# Interface mutations in a minibinder against ribosomal protein L35Ae

The target is the 50S ribosomal protein L35Ae of green plants (Viridiplantae), or possibly one domain of it. Its site is a surface of strands and flanking loops, where aromatic and aliphatic side chains lie among arginines and lysines.

Target sequence: MTKKENSPRLYVRAVVLGHKRGKSNVHEHTSLLQIENVQSKEDSKWYMGKRLVYIYKAKTLKNGSLYRSMWGRVTRPHGNTGVVRAKFKKNLPCTATGRRVRVFLYPSNI

Starting binder, 85 residues: SKRKEDEFVIEVIEKVEADDEDVAEVIIEKFEEAIENGLADSPEFQKLAEKLKKLDPKDNEEVFEAFMEFVEEMIDEMEEEDEDE

Predicted structure:
Amino acid sequence: MTKKENSPRLYVRAVVLGHKRGKSNVHEHTSLLQIENVQSKEDSKWYMGKRLVYIYKAKTLKNGSLYRSMWGRVTRPHGNTGVVRAKFKKNLPCTATGRRVRVFLYPSNI
Amino acid sequence: SKRKEDEFVIEVIEKVEADDEDVAEVIIEKFEEAIENGLADSPEFQKLAEKLKKLDPKDNEEVFEAFMEFVEEMIDEMEEEDEDE
């Protein structure tokens, strides 16, 4: 038994708040995320460049799986309360608002 | 092959969320299961296998780094193929 009290985590969770503007905006690929336990701009800067995944289950099989993934990255802070901007390979569907994404903590930013 | 790799990553995430156990152990367990289930033909899996053999399986940070390098390689290959939806 060698488990430590503060074992490192692979990822943290974030909630999709929406995207930056409506459909008529030029920022159609920018999503807003609230990362768990991040409540300040300083803390949010820790997550810049981190990989994101949005995982959802579809109704039909694609290549033998019902699961779909959409990958992205944290791009920059948004405001002063810990919200971040993220860019995904494709726009998240509107049904993703309120759902969770995973923010990978590795590779490290040493 | 990208479906298989994506499923491996998803299974790691799902197991971590269900068991609240050491994530490094989950990564290694799910990787070994993927190989046993015949999912291990891709160059990215082969690279991960070589890295994991060289690493201490109790070294969480090194295992996490290797896993994320695999994820980065997987994502790069997806961008090149872009045949799926």

The binder meets this surface mainly through helices 1 and 4. All structures and binding effects described here, however plausible, are computed rather than measured. Each trial mutates the best design so far, called the working design. Target residues are marked as such, and all others belong to the binder.

1. E72P replaces a helix 4 glutamate salt-bridged to target R51 and R73, while M78A shortens a loop residue grazing target K89. The variant is predicted to associate far less readily than the starting design. It cannot be placed reliably, but proline probably distorts the helix besides removing the charge.

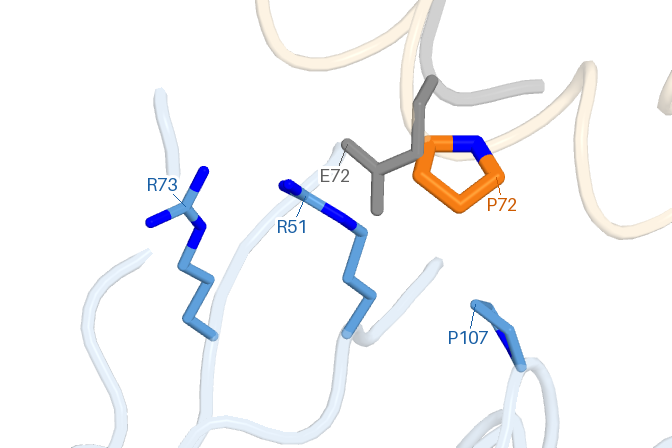
E72P near target R51, R73 and P107, with the old side chain gray, the new one orange and target residues blue. Dashes in these pictures mark polar contacts in a single prediction; the discussion ignores those that don't recur across predictions.

2. D6K, E17S, E65Q and E85Y alter residues hydrogen-bonded to target S69, Y11, S108 and K90, respectively; E17 also pairs with target R102. For predicted binding, the set is detrimental. The binder shifts, and of the four only Q65 stays in contact. Losing the polar anchors of helix 1 is a likely cause.

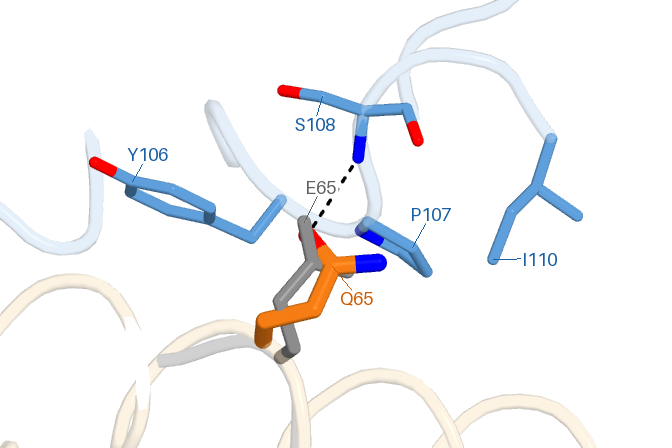
E65Q near target Y106, P107 and S108.

3. E7Q changes a helix 1 residue without a steady partner, while N60E and E61I change helix 4 residues touching target P8 and Y106, respectively. This form is predicted to perform better and becomes the working design. Q7 hydrogen-bonds to target S65, E60 stays against target P8, and I61 touches both target P8 and Y106. The new hydrogen bond may help, though no mutation is tested alone.

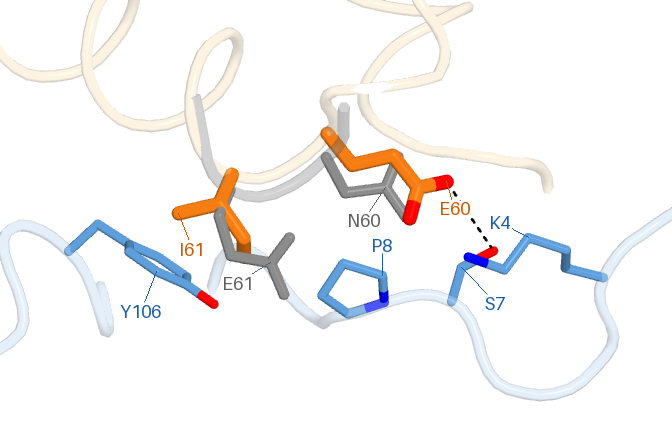
N60E and E61I near target K4, S7, P8 and Y106.

4. E72D shortens the partner of target R51 and R73, and D82A and D84N neutralize tail residues that only brush the target. Their influence on predicted binding is neutral, and they are not kept. D72 still pairs with target R51, suggesting that this salt bridge may suffice.

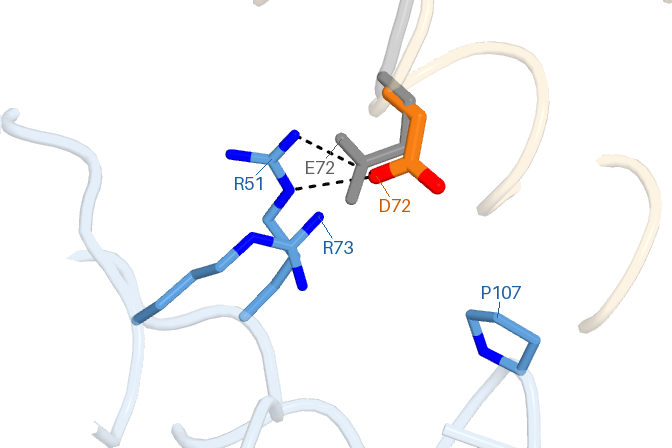
E72D near target R51 and R73.

5. I13F enlarges a helix 1 residue nestled among target Y11, I55, R102 and F104, and E72L removes the acid facing target R51 and R73. The modelled binder greatly underperforms the working design. F13 loses target I55, L72 cannot form salt bridges, and F64 and F67 shed contacts. Poor ring fit and lost charge may both contribute.

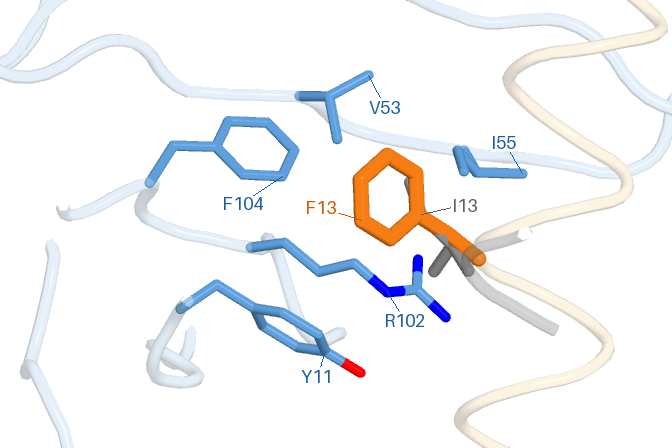
I13F near target Y11, I55, R102 and F104.

6. E17F replaces the partner of target Y11 and R102, E60R and I61V alter neighbors of target P8, and M68V shortens a residue spanning target L10, R51, F104 and Y106. The variant is expected to associate far less readily. No dependable arrangement emerges, perhaps because both a salt bridge and methionine's reach are sacrificed.

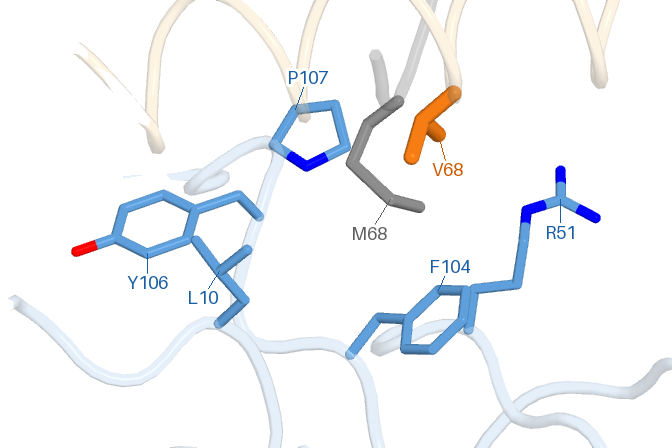
M68V near target L10, R51, F104 and Y106.

7. K2L changes a free loop residue, F64N removes a ring lying against target P8, R9, L10 and Y106, and E72N neutralizes the partner of target R51 and R73. For computed binding, the combination is detrimental. L2 reaches target K62 and N63, N64 retains target L10 and Y106, and N72 merely hydrogen-bonds to target R51. The missing charge is a plausible cause.

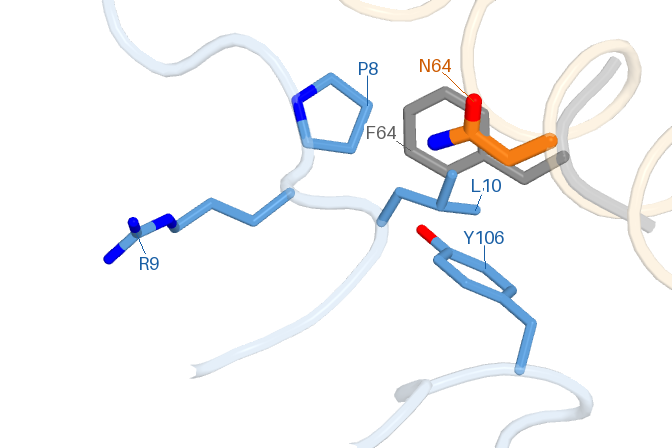
F64N near target P8, R9, L10 and Y106.

8. I10Q makes a residue touching target I55, Y67, R68 and S69 polar, while E65D, F67A and M68I reshape the helix 4 face over target L10 and Y106. This form is predicted to perform far worse. Its placement is uncertain, but weakened hydrophobic contact on both helices could be responsible.

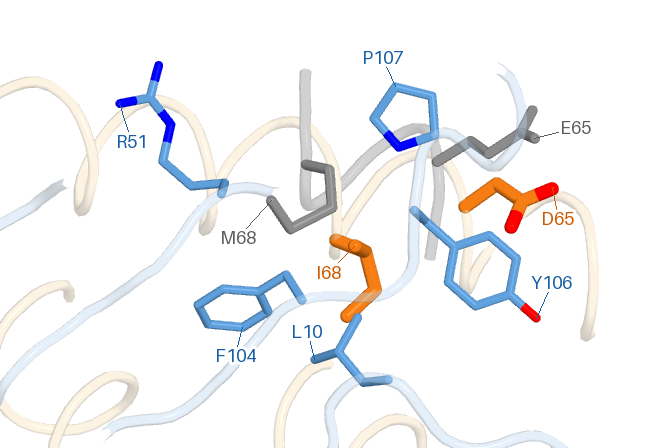
M68I and E65D near target L10, R51, F104 and Y106, with the variant laid onto the earlier pose.

9. D6S, E17Y and V71M replace, in turn, the partners of target S69, of target Y11 and R102, and of target W71. The mutations strongly disfavor predicted binding. The binder sits differently, with S6 and M71 disengaged and Y17 against target L10 and Y11. The two acids may have helped to position helix 1.

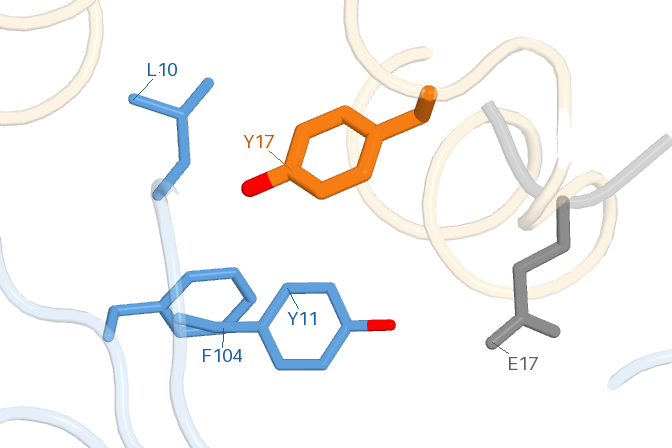
E17Y near target L10, Y11 and F104, with the old binder laid onto the new pose.

10. V16I enlarges a helix 1 residue touching target Y11, while D19S, E21K and E79A remove loop acids with little or no contact. The modelled binder outperforms the working design and replaces it. Contacts are essentially unchanged and do not explain the gain, although I16 may cover the tyrosine more fully.

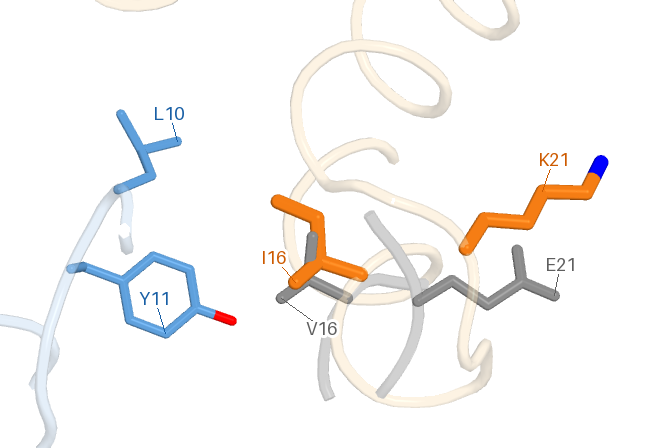
V16I and E21K, shown with target L10 and Y11.

11. D20N, in a loop, and I27M, in helix 2, change residues that graze target T2 and L10, respectively. The variant is predicted to associate less readily. M27 now rests against target L10, while N20 has no lasting partner. These contacts offer no clear reason for the decline.

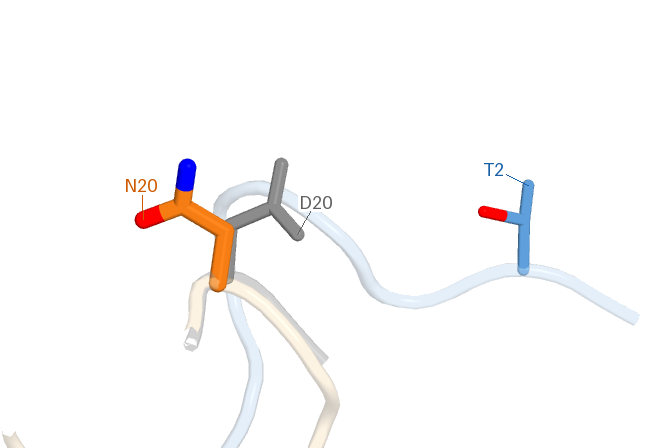
D20N near target T2.

12. V23S, F64M and E65L alter residues around target L10 and Y106, and I75W enlarges a helix 4 residue touching target R51 and W71. For expected binding, the set is detrimental. The old contacts persist, S23 hydrogen-bonds to the backbone of target L10, and W75 reaches target K89. Contacts alone do not account for this, though burying a hydroxyl or accommodating tryptophan may be costly.

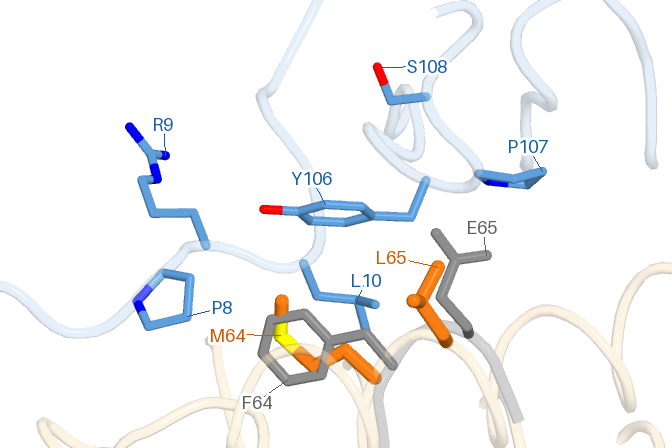
F64M and E65L near target P8, L10, Y106 and P107.

13. R3E reverses a positive charge beside target K62, and I75M changes the residue against target R51 and W71. This form is predicted to perform worse. E3 gains a salt bridge to target K62 and a hydrogen bond to target N63, and M75 keeps both neighbors. The cause is unclear, but flexible methionine may fit less well than a β-branched residue.

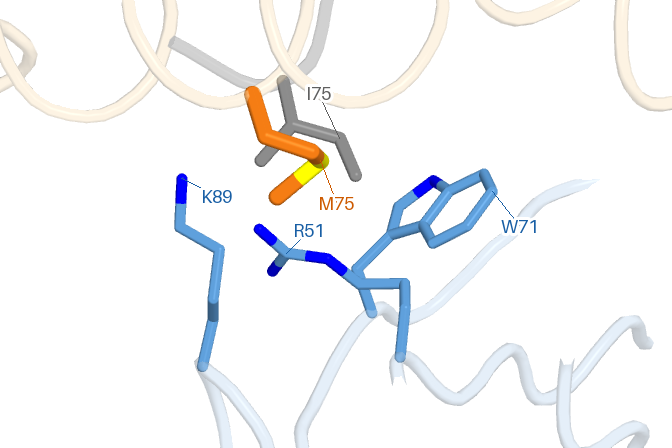
I75M near target R51, W71 and K89.

14. D6H replaces an acid now hydrogen-bonded to target S69 and W71. V23W and E60V change neighbors of target L10 and P8, and I75D charges the residue against target R51 and W71. Together they strongly disfavor computed binding. No trustworthy complex results; crowding at position 23 and charge at a hydrophobic contact are possible causes.

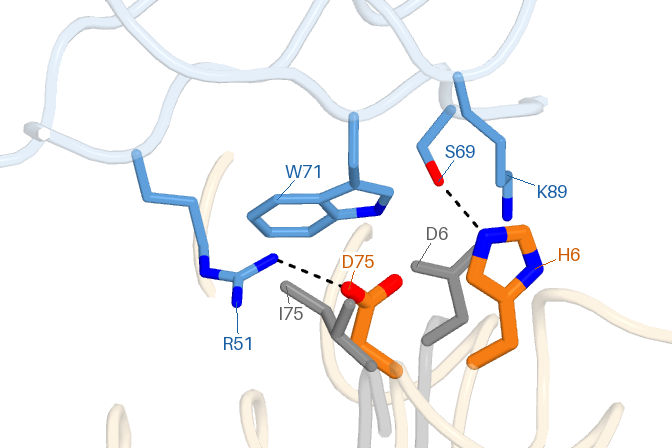
I75D and D6H near target R51, S69, W71 and K89.

15. I61E restores glutamate beside target P8 and Y106, E65T changes a neighbor of target Y106 and P107, and I75V trims the residue against target R51 and W71. The modelled binder performs like the working design, which is retained. E61 and V75 keep their contacts, while T65 only skims target Y106. These positions appear to allow some latitude.

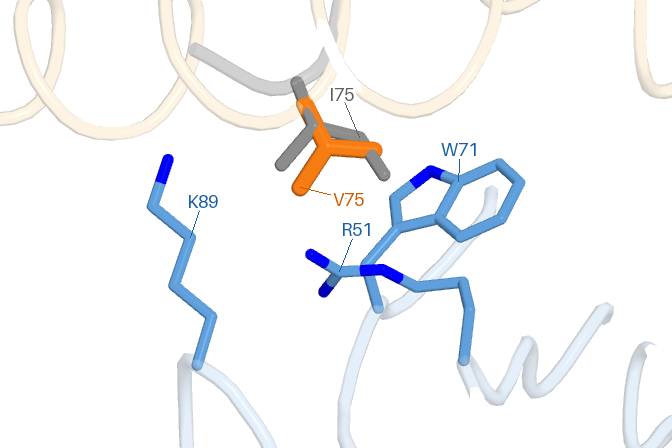
I75V near target R51, W71 and K89.

16. D6F replaces the hydrogen-bond partner of target S69 and W71. I10E and I75S put polar groups where isoleucines touch target I55 and W71, and A79D lies near target K89. The variant is expected to associate far less readily. Its position is unresolved, plausibly because polar and hydrophobic anchors disappear together.

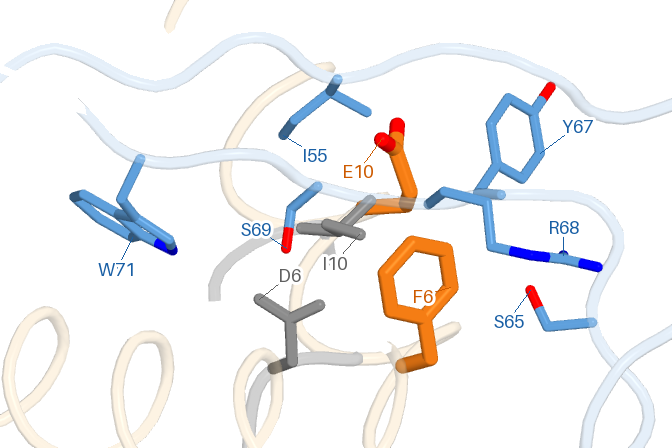
I10E and D6F near target I55, Y67, S69 and W71.

17. F64N again removes the ring against target P8, R9, L10 and Y106, now alongside V71I, next to target W71. For predicted binding, the pair is beneficial, and it enters the working design. N64 keeps target L10 and Y106, I71 extends to target F104, and D22 hydrogen-bonds to target S7. Better filling by I71 may explain the gain, and the decline in trial 7 probably arose from its other mutations.

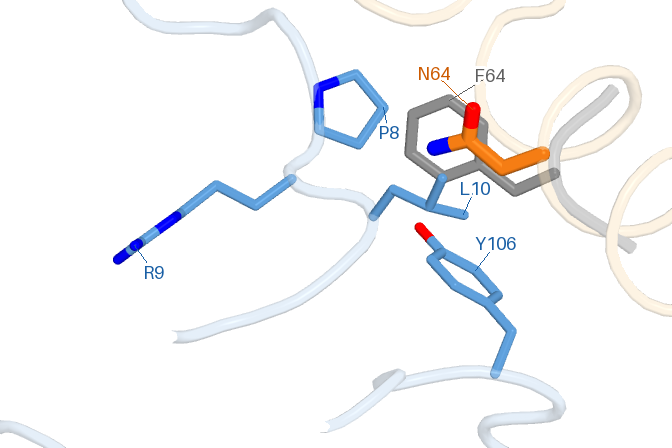
F64N beside target P8, R9, L10 and Y106.

18. I10V and E14A shorten residues near target Y67, while I71N and I75V alter two isoleucines against target W71. This form is predicted to perform far worse. V10 loses target R68 and S69, N71 loses target F104, and the hydrogen bonds of D6 vanish. Since I75V was tolerated earlier, positions 10 and 71 are likelier causes.

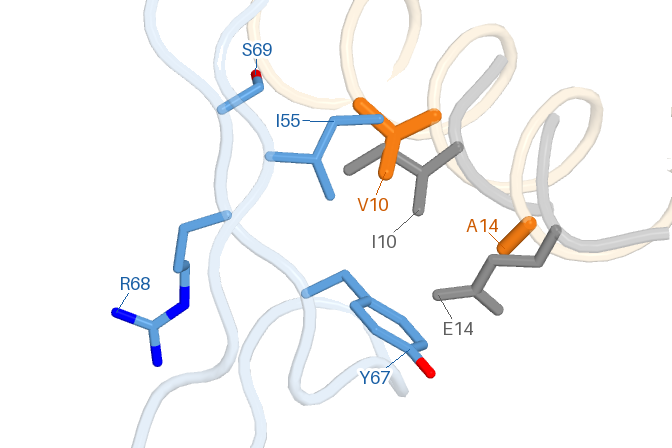
I10V and E14A near target I55, Y67, R68 and S69.

19. D20E, in a loop, and E29M, in helix 2, change residues without steady target partners. Their influence on predicted binding is neutral, and neither is kept. E20 only brushes target M1 and K3, and M29 stays free, so both are probably peripheral.

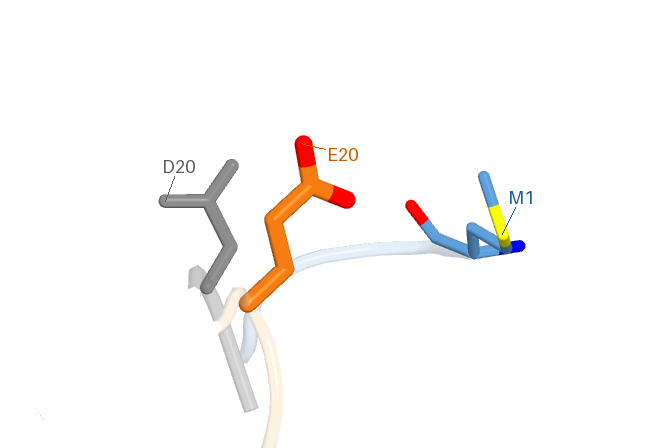
D20E near target M1.

The best design is that of trial 17, which is predicted to bind far better than the start and has a confidently modelled interface. It carries E7Q, V16I, D19S, E21K, N60E, E61I, F64N, V71I and E79A.

Final sequence: SKRKEDQFVIEVIEKIEASDKDVAEVIIEKFEEAIENGLADSPEFQKLAEKLKKLDPKDEIEVNEAFMEFIEEMIDEMAEEDEDE

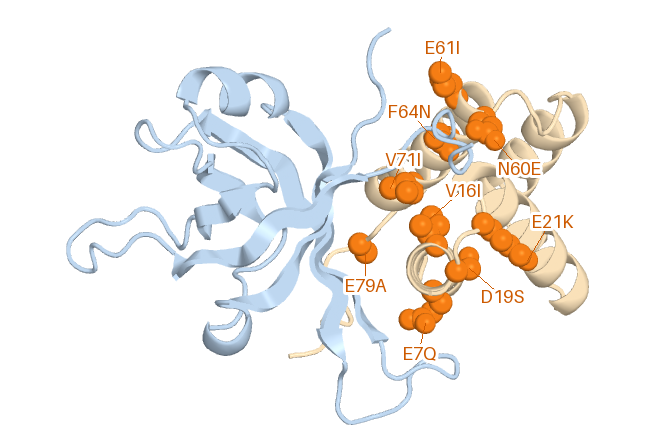
The final complex, with the target pale blue, the binder pale orange and side chains that differ from the start as orange spheres.

The predictions favor a hydrophobic binder face edged with polar anchors, although the grouped mutations leave individual roles inferred. On helix 1, isoleucines 10, 13 and 16 cover target I55 and Y11. On helix 4, M68 spans target L10, F104 and Y106, and β-branched aliphatic residues at 71 and 75 meet target W71, while V23 and F67 further cover target L10. Position 64 need not be aromatic. Around this face, the models favor acids at 17 and 72 for target R102 and R51, aspartate at 6 for target S69 and W71, and possibly glutamine at 7 for target S65. They disfavor designs that remove those acids, put proline in helix 4, make positions 10, 71 or 75 polar, or place large rings at 13, 23 or 75. Added contacts alone do not ensure better predicted binding.